User: My minibinder covers a patch of strands and loops, edged by a helix, on GDP-mannose pyrophosphatase from Protochlamydia.

Target: MLANKPFELPTIEESTLIFEESLIKIQRDTLKLKDSPPYRYYSLLTPPYAVVILALTHNGTYVLNEEYRHPTKRILLSCPGGFLNDEKEDPIEAAKRELEEETGFHAETFTLIGSAYPYAGISRQKTFYVKATGTVLTTSPSLEPSEIIRTRLITPQQLNQTMAEFELDGTLCTALFFNARHHS

Starting binder: SGLSPEEVRELIESIREPVRRIIEEHRDELKEFGVKVETADEFVELVNEVVKTGAHIKVIIENAMMIRDGEDALNALVKLYNVLIYVLKKQ

In silico complex, binder last:
């Protein structure tokens, strides 16, 4: 439906990893657009795919994480999620793994409800939003030492109150948007 | 490494009073979570029934300890209930 005249797009003349420390990688592309001098574009080089899981119990209670996010210095309410192990991993399999690892929960059904590029100005990351239903606690979470996460069951009423107080991770907001529009 | 069967039974008995207080103090919230047991005796009976199956013993112990110790105990009760109903429904 949005089929318009094609954009004239740049070509990549050179890609260089210009900074790498710990988990932060900065890539610089030298781009050439037909009618302009070459120019540089800087981005964070991440794995290309991630999942975010909106998990619900049979009673419609959310399985969410309270997570410390150091750049904000806040504890935020977020969905479980993480990068795919590689470009060929099925997002549904990644969702199953990440849900169990971060929360210890298993779900009976996983459904892809949307995708987006949440950081498109700085990262290639595409995120798949997966709804998980029939969730139940089956094991202990398997967190990395640097992860400061506590999983909570939160009712829709509790979530509505928390939204008014604004300590939400953007991934949760996006997942709720896709869920509200999803017809199954 | 883990708890003996006797230690598990003692742990489960130890949560009876904390569960009773949670039910008395948080009845409306437990209803919102879909928790249908109305007494601590009913809850403890469900825990014992699931423990007999051998399923999910580690998470049962972990959440029972949180209930006993009063650390996020309401949410631990809800998580534990979620496990109990899942196991009983799937058996």
């Amino acid at each position: 439906m949005l089929a318009n005249k094609p954009f004239e797009l740049p070509t990549i003349e050179e890609s260089t990893l210009i900074f790498e420390e710990s988990l932060i990688k900065i890539q610089r592309d030298t781009l050439k657009l037909k009618d302009s001098p070459p120019y540089r574009y800087y981005s964070l080089l991440t794995p290309p795919y991630a999942v975010v899981i909106l998990a619900l119990t049979h009673n419609g209670t959310y399985v969410l994480n309270e997570e410390y996010r150091h750049p904000t210095k806040r504890i935020l309410l977020s969905c479980p999620g993480g990068f795919l192990n590689d470009e060929k991993e099925d997002p549904i399999e990644a969702a199953k793994r990440e849900l169990e690892e971060e929360t210890g929960f298993h779900a009976e059904t996983f459904t892809l409800i949307g995708s987006a590029y949440p950081y498109a100005g700085i990262s290639r990351q595409k995120t798949f939003y997966v709804k998980a239903t029939g969730t139940v606690l089956t094991t202990s979470p398997s967190l990395e030492p640097s992860e400061i996460i506590r999983t909570r069951l939160i009712t829709p009423q509790q979530l509505n109150q928390t939204m008014a107080e604004f300590e939400l991770d953007g991934t949760l907001c996006t997942a709720l948007f896709f869920n509200a529009r999803h017809h199954s | 490494s883990g708890l003996s069967p006797e230690e598990v039974r003692e742990l489960i008995e130890s949560i009876r009073e904390p569960v009773r207080r949670i039910i008395e103090e948080h009845r409306d919230e437990l209803k919102e979570f879909g928790v249908k047991v109305e007494t601590a005796d009913e809850f403890v009976e469900l825990v014992n029934e699931v423990v007999k199956t051998g399923a999910h013993i580690k998470v049962i112990i972990e959440n029972a300890m949180m209930i006993r110790d009063g650390e996020d105990a309401l949410n631990a009760l809800v998580k534990l209930y979620n496990v109990l109903i899942y196991v009983l429904k799937k058996q």

What holds them together?

Reply: The structures and binding outcomes here are all predictions, with no measurements behind them. Binder F33, V78 and K79 gather around target L153, while V59, V83 and Y86 cover the target's V136–T139 stretch. Hydrogen bonds and a salt bridge from binder D72 to target R152 add polar links. Each mutant is compared with the best design so far, the reference.

User: Is a mutant with E32F, N75S and K79N a stronger binder than the start, or a weaker one?

Reply: Far weaker, by prediction. In helix 4, N75 and K79 originally hydrogen-bond to the backbone of target L153 and T151, while E32 in helix 1 grazes the target. Shorter side chains may miss those bonds, but the mutant cannot be placed reliably, and no change is isolated.

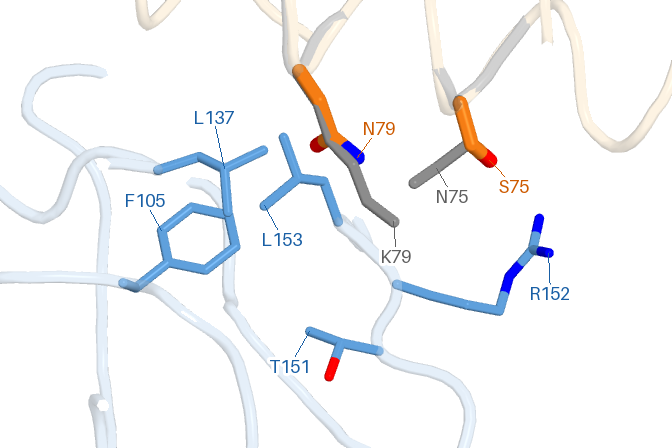
K79N and N75S laid onto the starting pose near target T151 and L153, with old side chains gray, new ones orange and target residues blue. The close-ups each come from a single predicted structure, whose polar contacts are dashed; the description keeps to bonds found in a majority of the models.

User: Does F33W retain less affinity than the reference?

Reply: Yes, far less predicted affinity. F33 nestles among target T61, L153, I154, T155 and Q158. Tryptophan leaves the binding arrangement uncertain, perhaps because its larger ring does not fit.

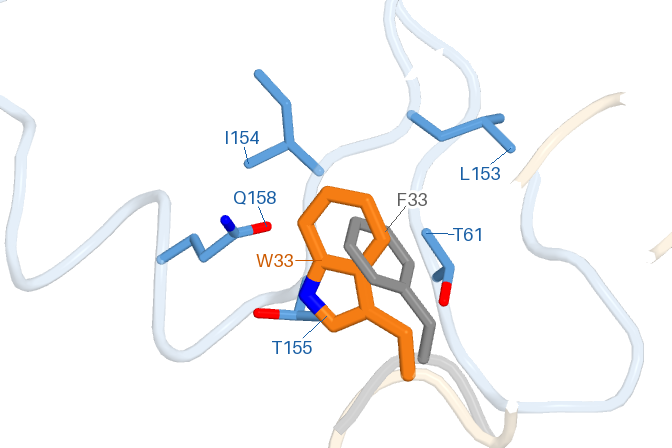
F33W beside target T61, L153 and T155.

User: Does A73S outperform the reference?

Reply: No, they are expected to perform alike. Neither residue at this helix 4 position keeps contact with the target. Alanine stays.

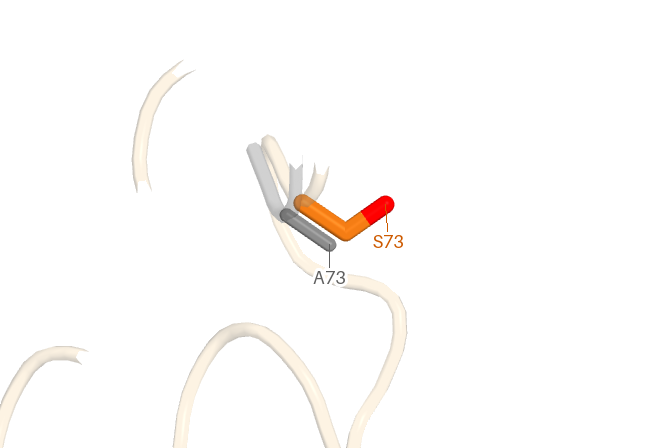
A73S, with no target residue close enough to draw.

User: Would N63L with N82D be a gain or a loss for binding?

Reply: A large predicted gain, making this the reference. In helix 3, N63 only brushes target L137, whereas leucine rests against it, a natural hydrophobic pairing. In helix 4, D82 gives up N82's hydrogen bonds to the backbone of target T135 and L137 and keeps only glancing contacts. Binder K79 shifts from target L137 to F105, and V83 gains target V136. Leucine plausibly drives the gain, but neither change is tested alone.

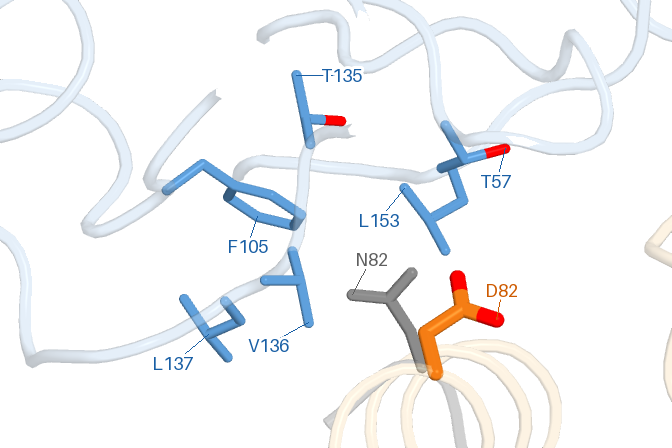
N82D near target T135, V136 and L137.

User: Is binding better after F33T, E62Q and N75F?

Reply: No, it is computed to be much worse, with no dependable placement. Threonine removes the ring lying against target T61 and L153, phenylalanine's side chain cannot hydrogen-bond to the L153 backbone, and E62Q alters the partner of target S140. Any of these could contribute.

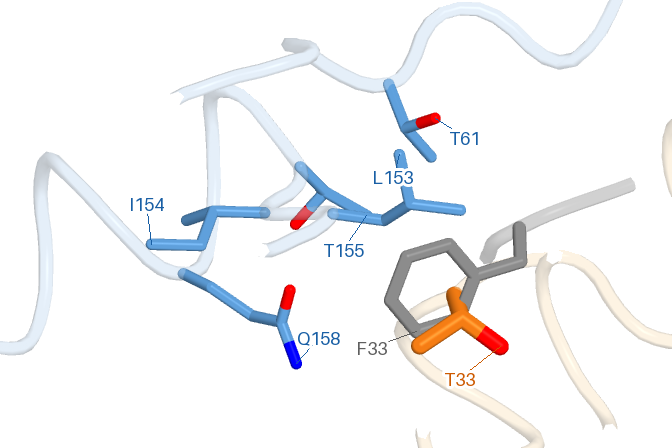
F33T near target T61, L153 and I154.

User: Following E29D and K79S, how does the binder compare?

Reply: It is predicted to bind far worse, and its position is unresolved. Both side chains shorten, so D29 may fall short of E29's hydrogen bond to target Q158, and serine probably cannot cover target F105 and L153 as lysine does.

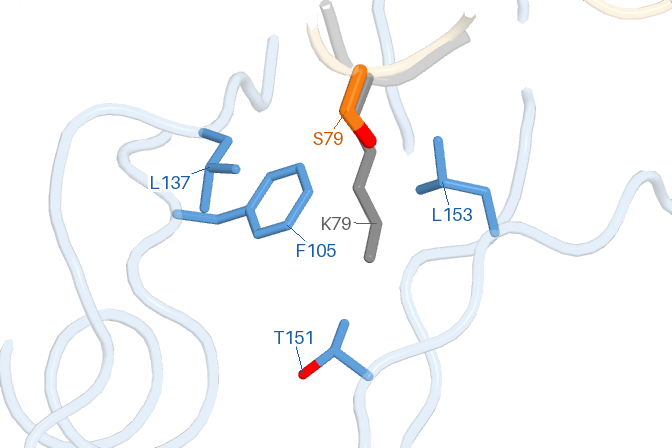
K79S near target F105, T151 and L153.

User: On the present reference, does A73S make a stronger binder or a weaker one?

Reply: Neither; modelled binding is equivalent. Position 73 still has no lasting target contact. Binder N75 stops leaning on target R152, at no evident cost, and the reference stands.

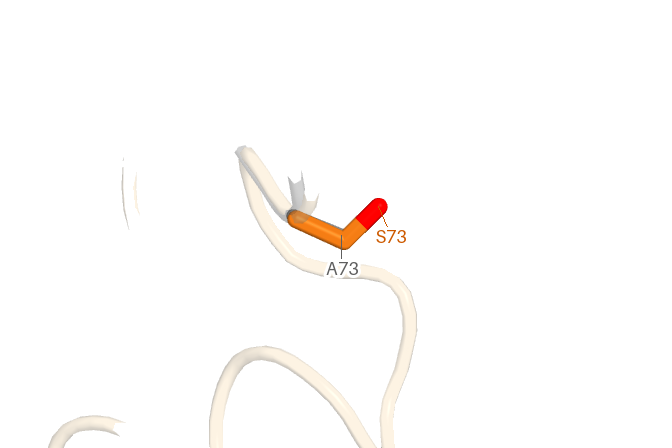
A73S, with no target residue within drawing range.

User: Does N75A leave less affinity?

Reply: Yes, much less is expected. N75 lies against target R152 and L153 and hydrogen-bonds to the latter's backbone. Alanine has neither the reach nor the amide, and no trustworthy complex emerges, which suggests this position is an anchor.

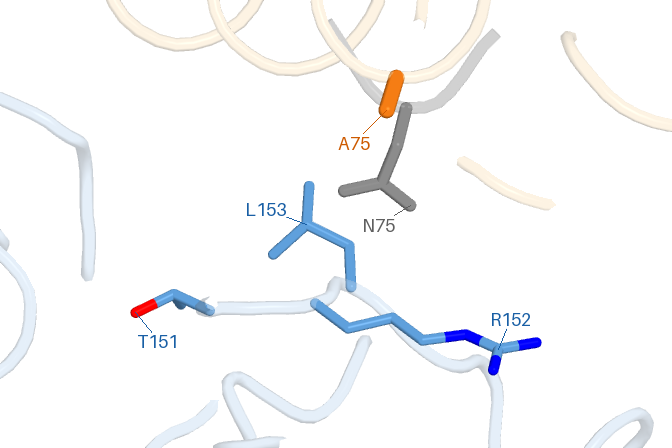
N75A beside target T151, R152 and L153.

User: Does the mutant with R9K, N75Q and K79M outperform the reference?

Reply: Yes, in predicted binding, and all three changes carry forward. Position 9 stays off the interface. Q75 preserves asparagine's contacts, including the backbone bond. M79 loses lysine's bond to target T151 but still covers F105 and L153, hydrophobic residues that may prefer an uncharged neighbor. Binder Y86 also gains target H106, while F33 loses Q158. The credit cannot be divided among the changes.

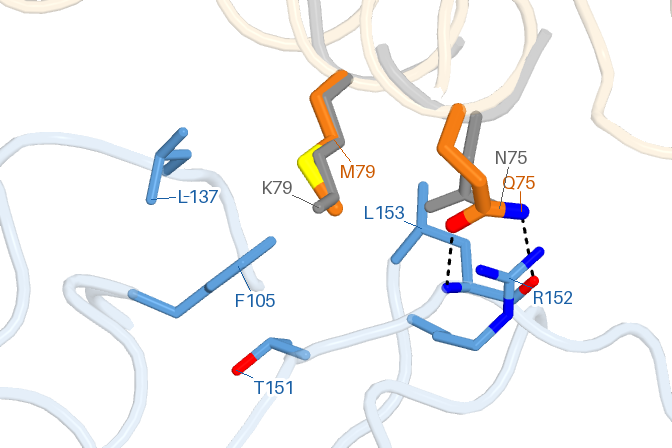
K79M and N75Q near target F105, R152 and L153.

User: Would E32S be a gain or a loss?

Reply: Neither, according to the prediction. Glutamate skims target T155, Q157 and Q158, and serine skims only T155, so little seems to depend on it. E32 stays.

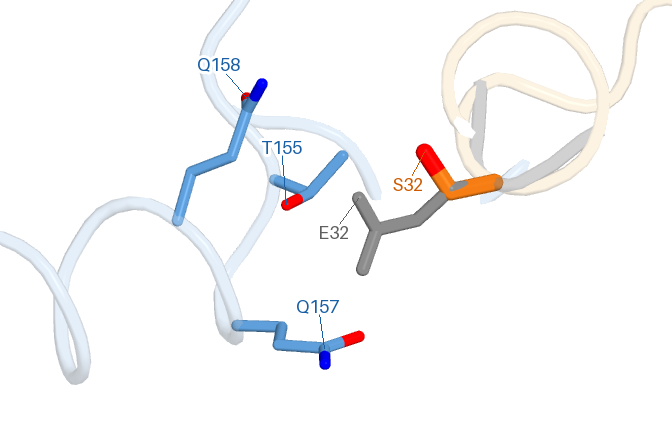
E32S near target T155, Q157 and Q158.

User: Is binding better after M79F, or not?

Reply: It is predicted to be far worse. The ring keeps target F105 and L153 and adds L137 and T151, while binder Y86 loses target H106. These contacts do not explain so large a drop, though a rigid ring may fit less comfortably than flexible methionine.

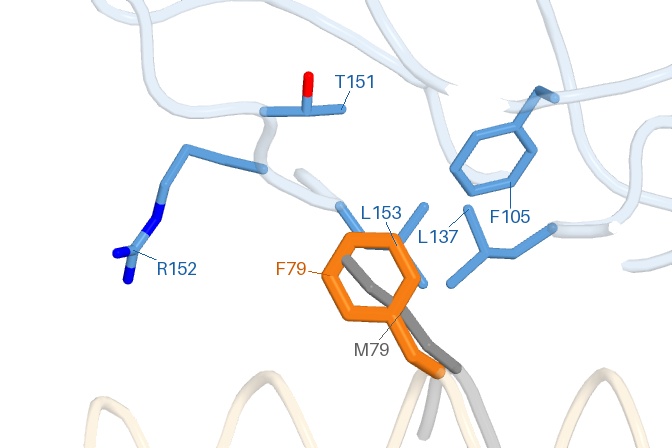
M79F among target F105, L137, T151 and L153.

User: How does the binder compare following V59A?

Reply: Its computed binding is worse. From helix 3, valine spans target L137, T138 and T139, but alanine misses T139. Elsewhere, binder F33 gains target Q158, M79 gains T151, and Y86 trades H106 for E108, apparently without making up for the thinner cover on the loop.

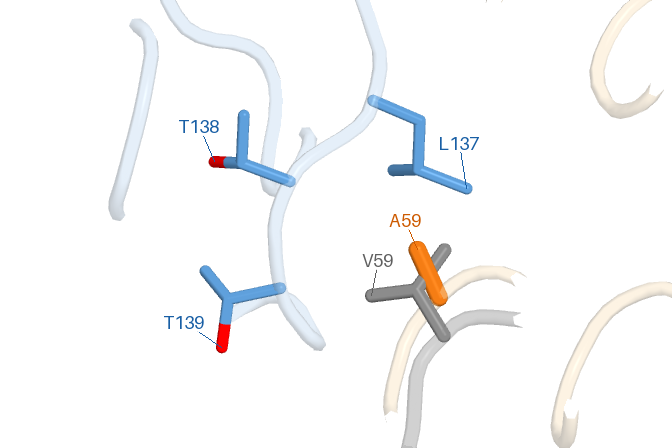
V59A beside target L137, T138 and T139.

User: Stronger or weaker with E29D, F33P and Y86A?

Reply: Much weaker in the prediction, with no credible docked arrangement. The partner of target Q158 shortens, and the rings against target L153 and V136 both disappear. Proline may also distort helix 1, but these effects cannot be separated.

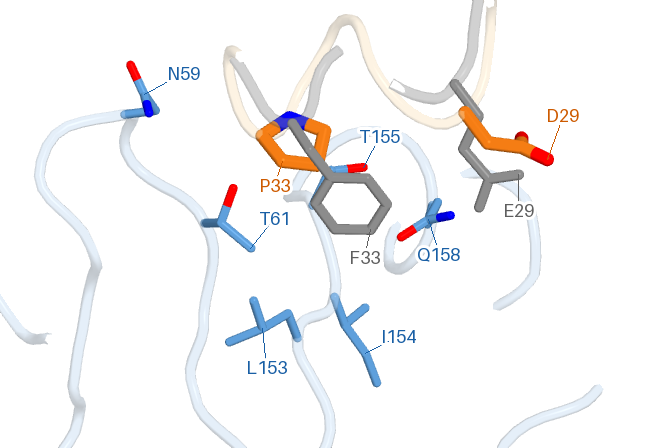
F33P and E29D laid onto the reference pose near target N59, L153 and Q158.

User: Does Q75M retain less affinity than the reference?

Reply: Yes, its expected affinity is lower. Methionine still touches target R152 and L153 but cannot make the backbone hydrogen bond, so the amide probably matters beyond its bulk. Binder V78 also loses target L153, and Y86 loses H106.

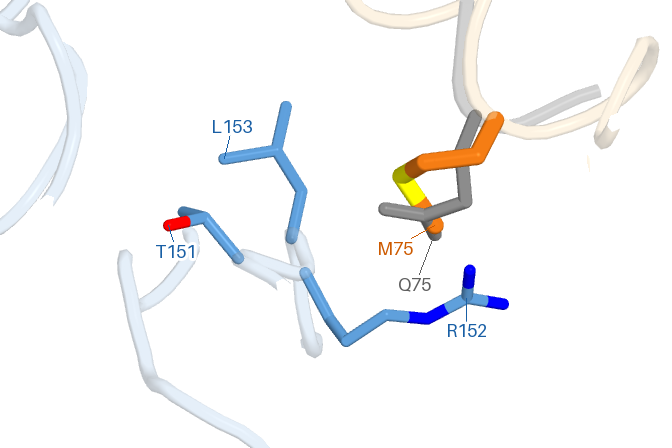
Q75M beside target R152 and L153.

User: Does M79D with Y86R outperform the reference?

Reply: No, it is predicted to underperform badly, and where it sits is unclear. Aspartate brings charge to the position facing hydrophobic target F105 and L153, and arginine replaces the ring against target H106 and V136. Either could be costly.

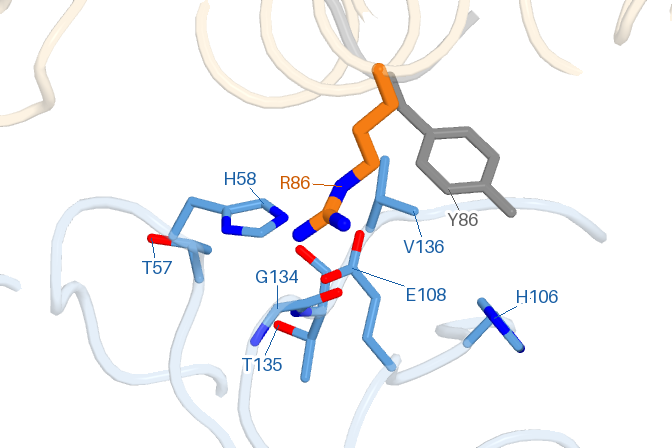
Y86R laid onto the reference pose near target H106, E108 and V136.

User: Would V83L be a gain or a loss?

Reply: A predicted gain, and it is kept. In helix 4, valine touches target V136 and L137. Leucine touches only V136, while binder M79 now reaches L137, so the neighbors may share this hydrophobic surface more snugly.

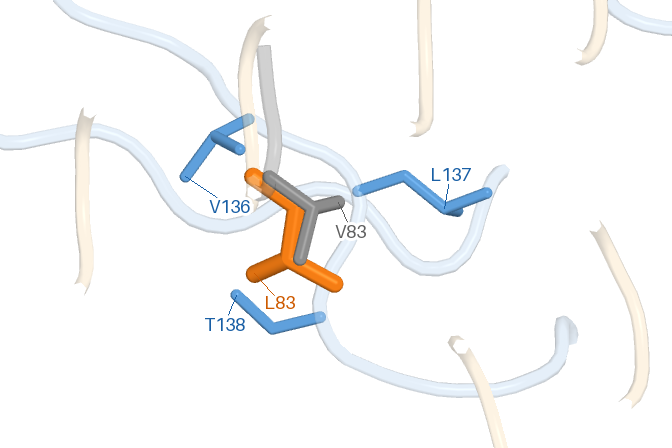
V83L beside target V136, L137 and T138.

User: Which design is best overall?

Reply: The one carrying R9K, N63L, N75Q, K79M, N82D and V83L, which is predicted to bind far better than the start, with a confidently modelled interface.

Final binder: SGLSPEEVKELIESIREPVRRIIEEHRDELKEFGVKVETADEFVELVNEVVKTGAHIKVIIELAMMIRDGEDALQALVMLYDLLIYVLKKQ

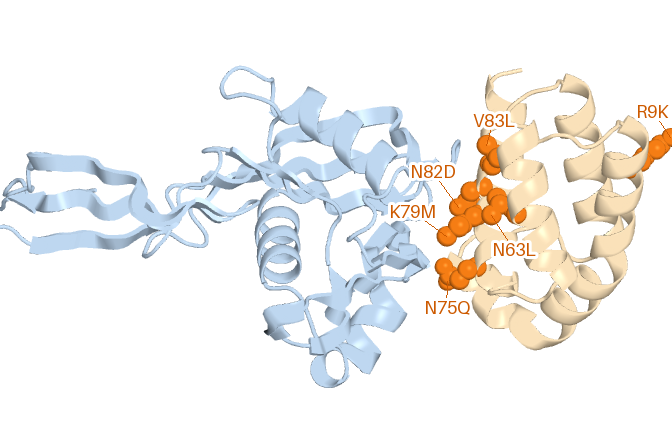
The final complex, with the target pale blue, the binder pale orange and side chains that differ from the start as orange spheres.

User: What does this target want from a binder?

Reply: The predictions favor well-fitted hydrophobic cover over target F105, V136, L137 and L153. On the binder, that means phenylalanine at 33, valine at 59, methionine at 79 and leucine at 83, with L63 and Y86 supported only by combined changes. They also favor an amide at 75, glutamine or asparagine, bonded to the backbone of target L153. Binder E29, H56, E62 and D72 supply further polar links, though none is tested alone.

They disfavor tryptophan at 33, phenylalanine at 79, trimming 59 to alanine and removing the amide at 75. Less directly, they argue against short polar side chains at 33 and 79.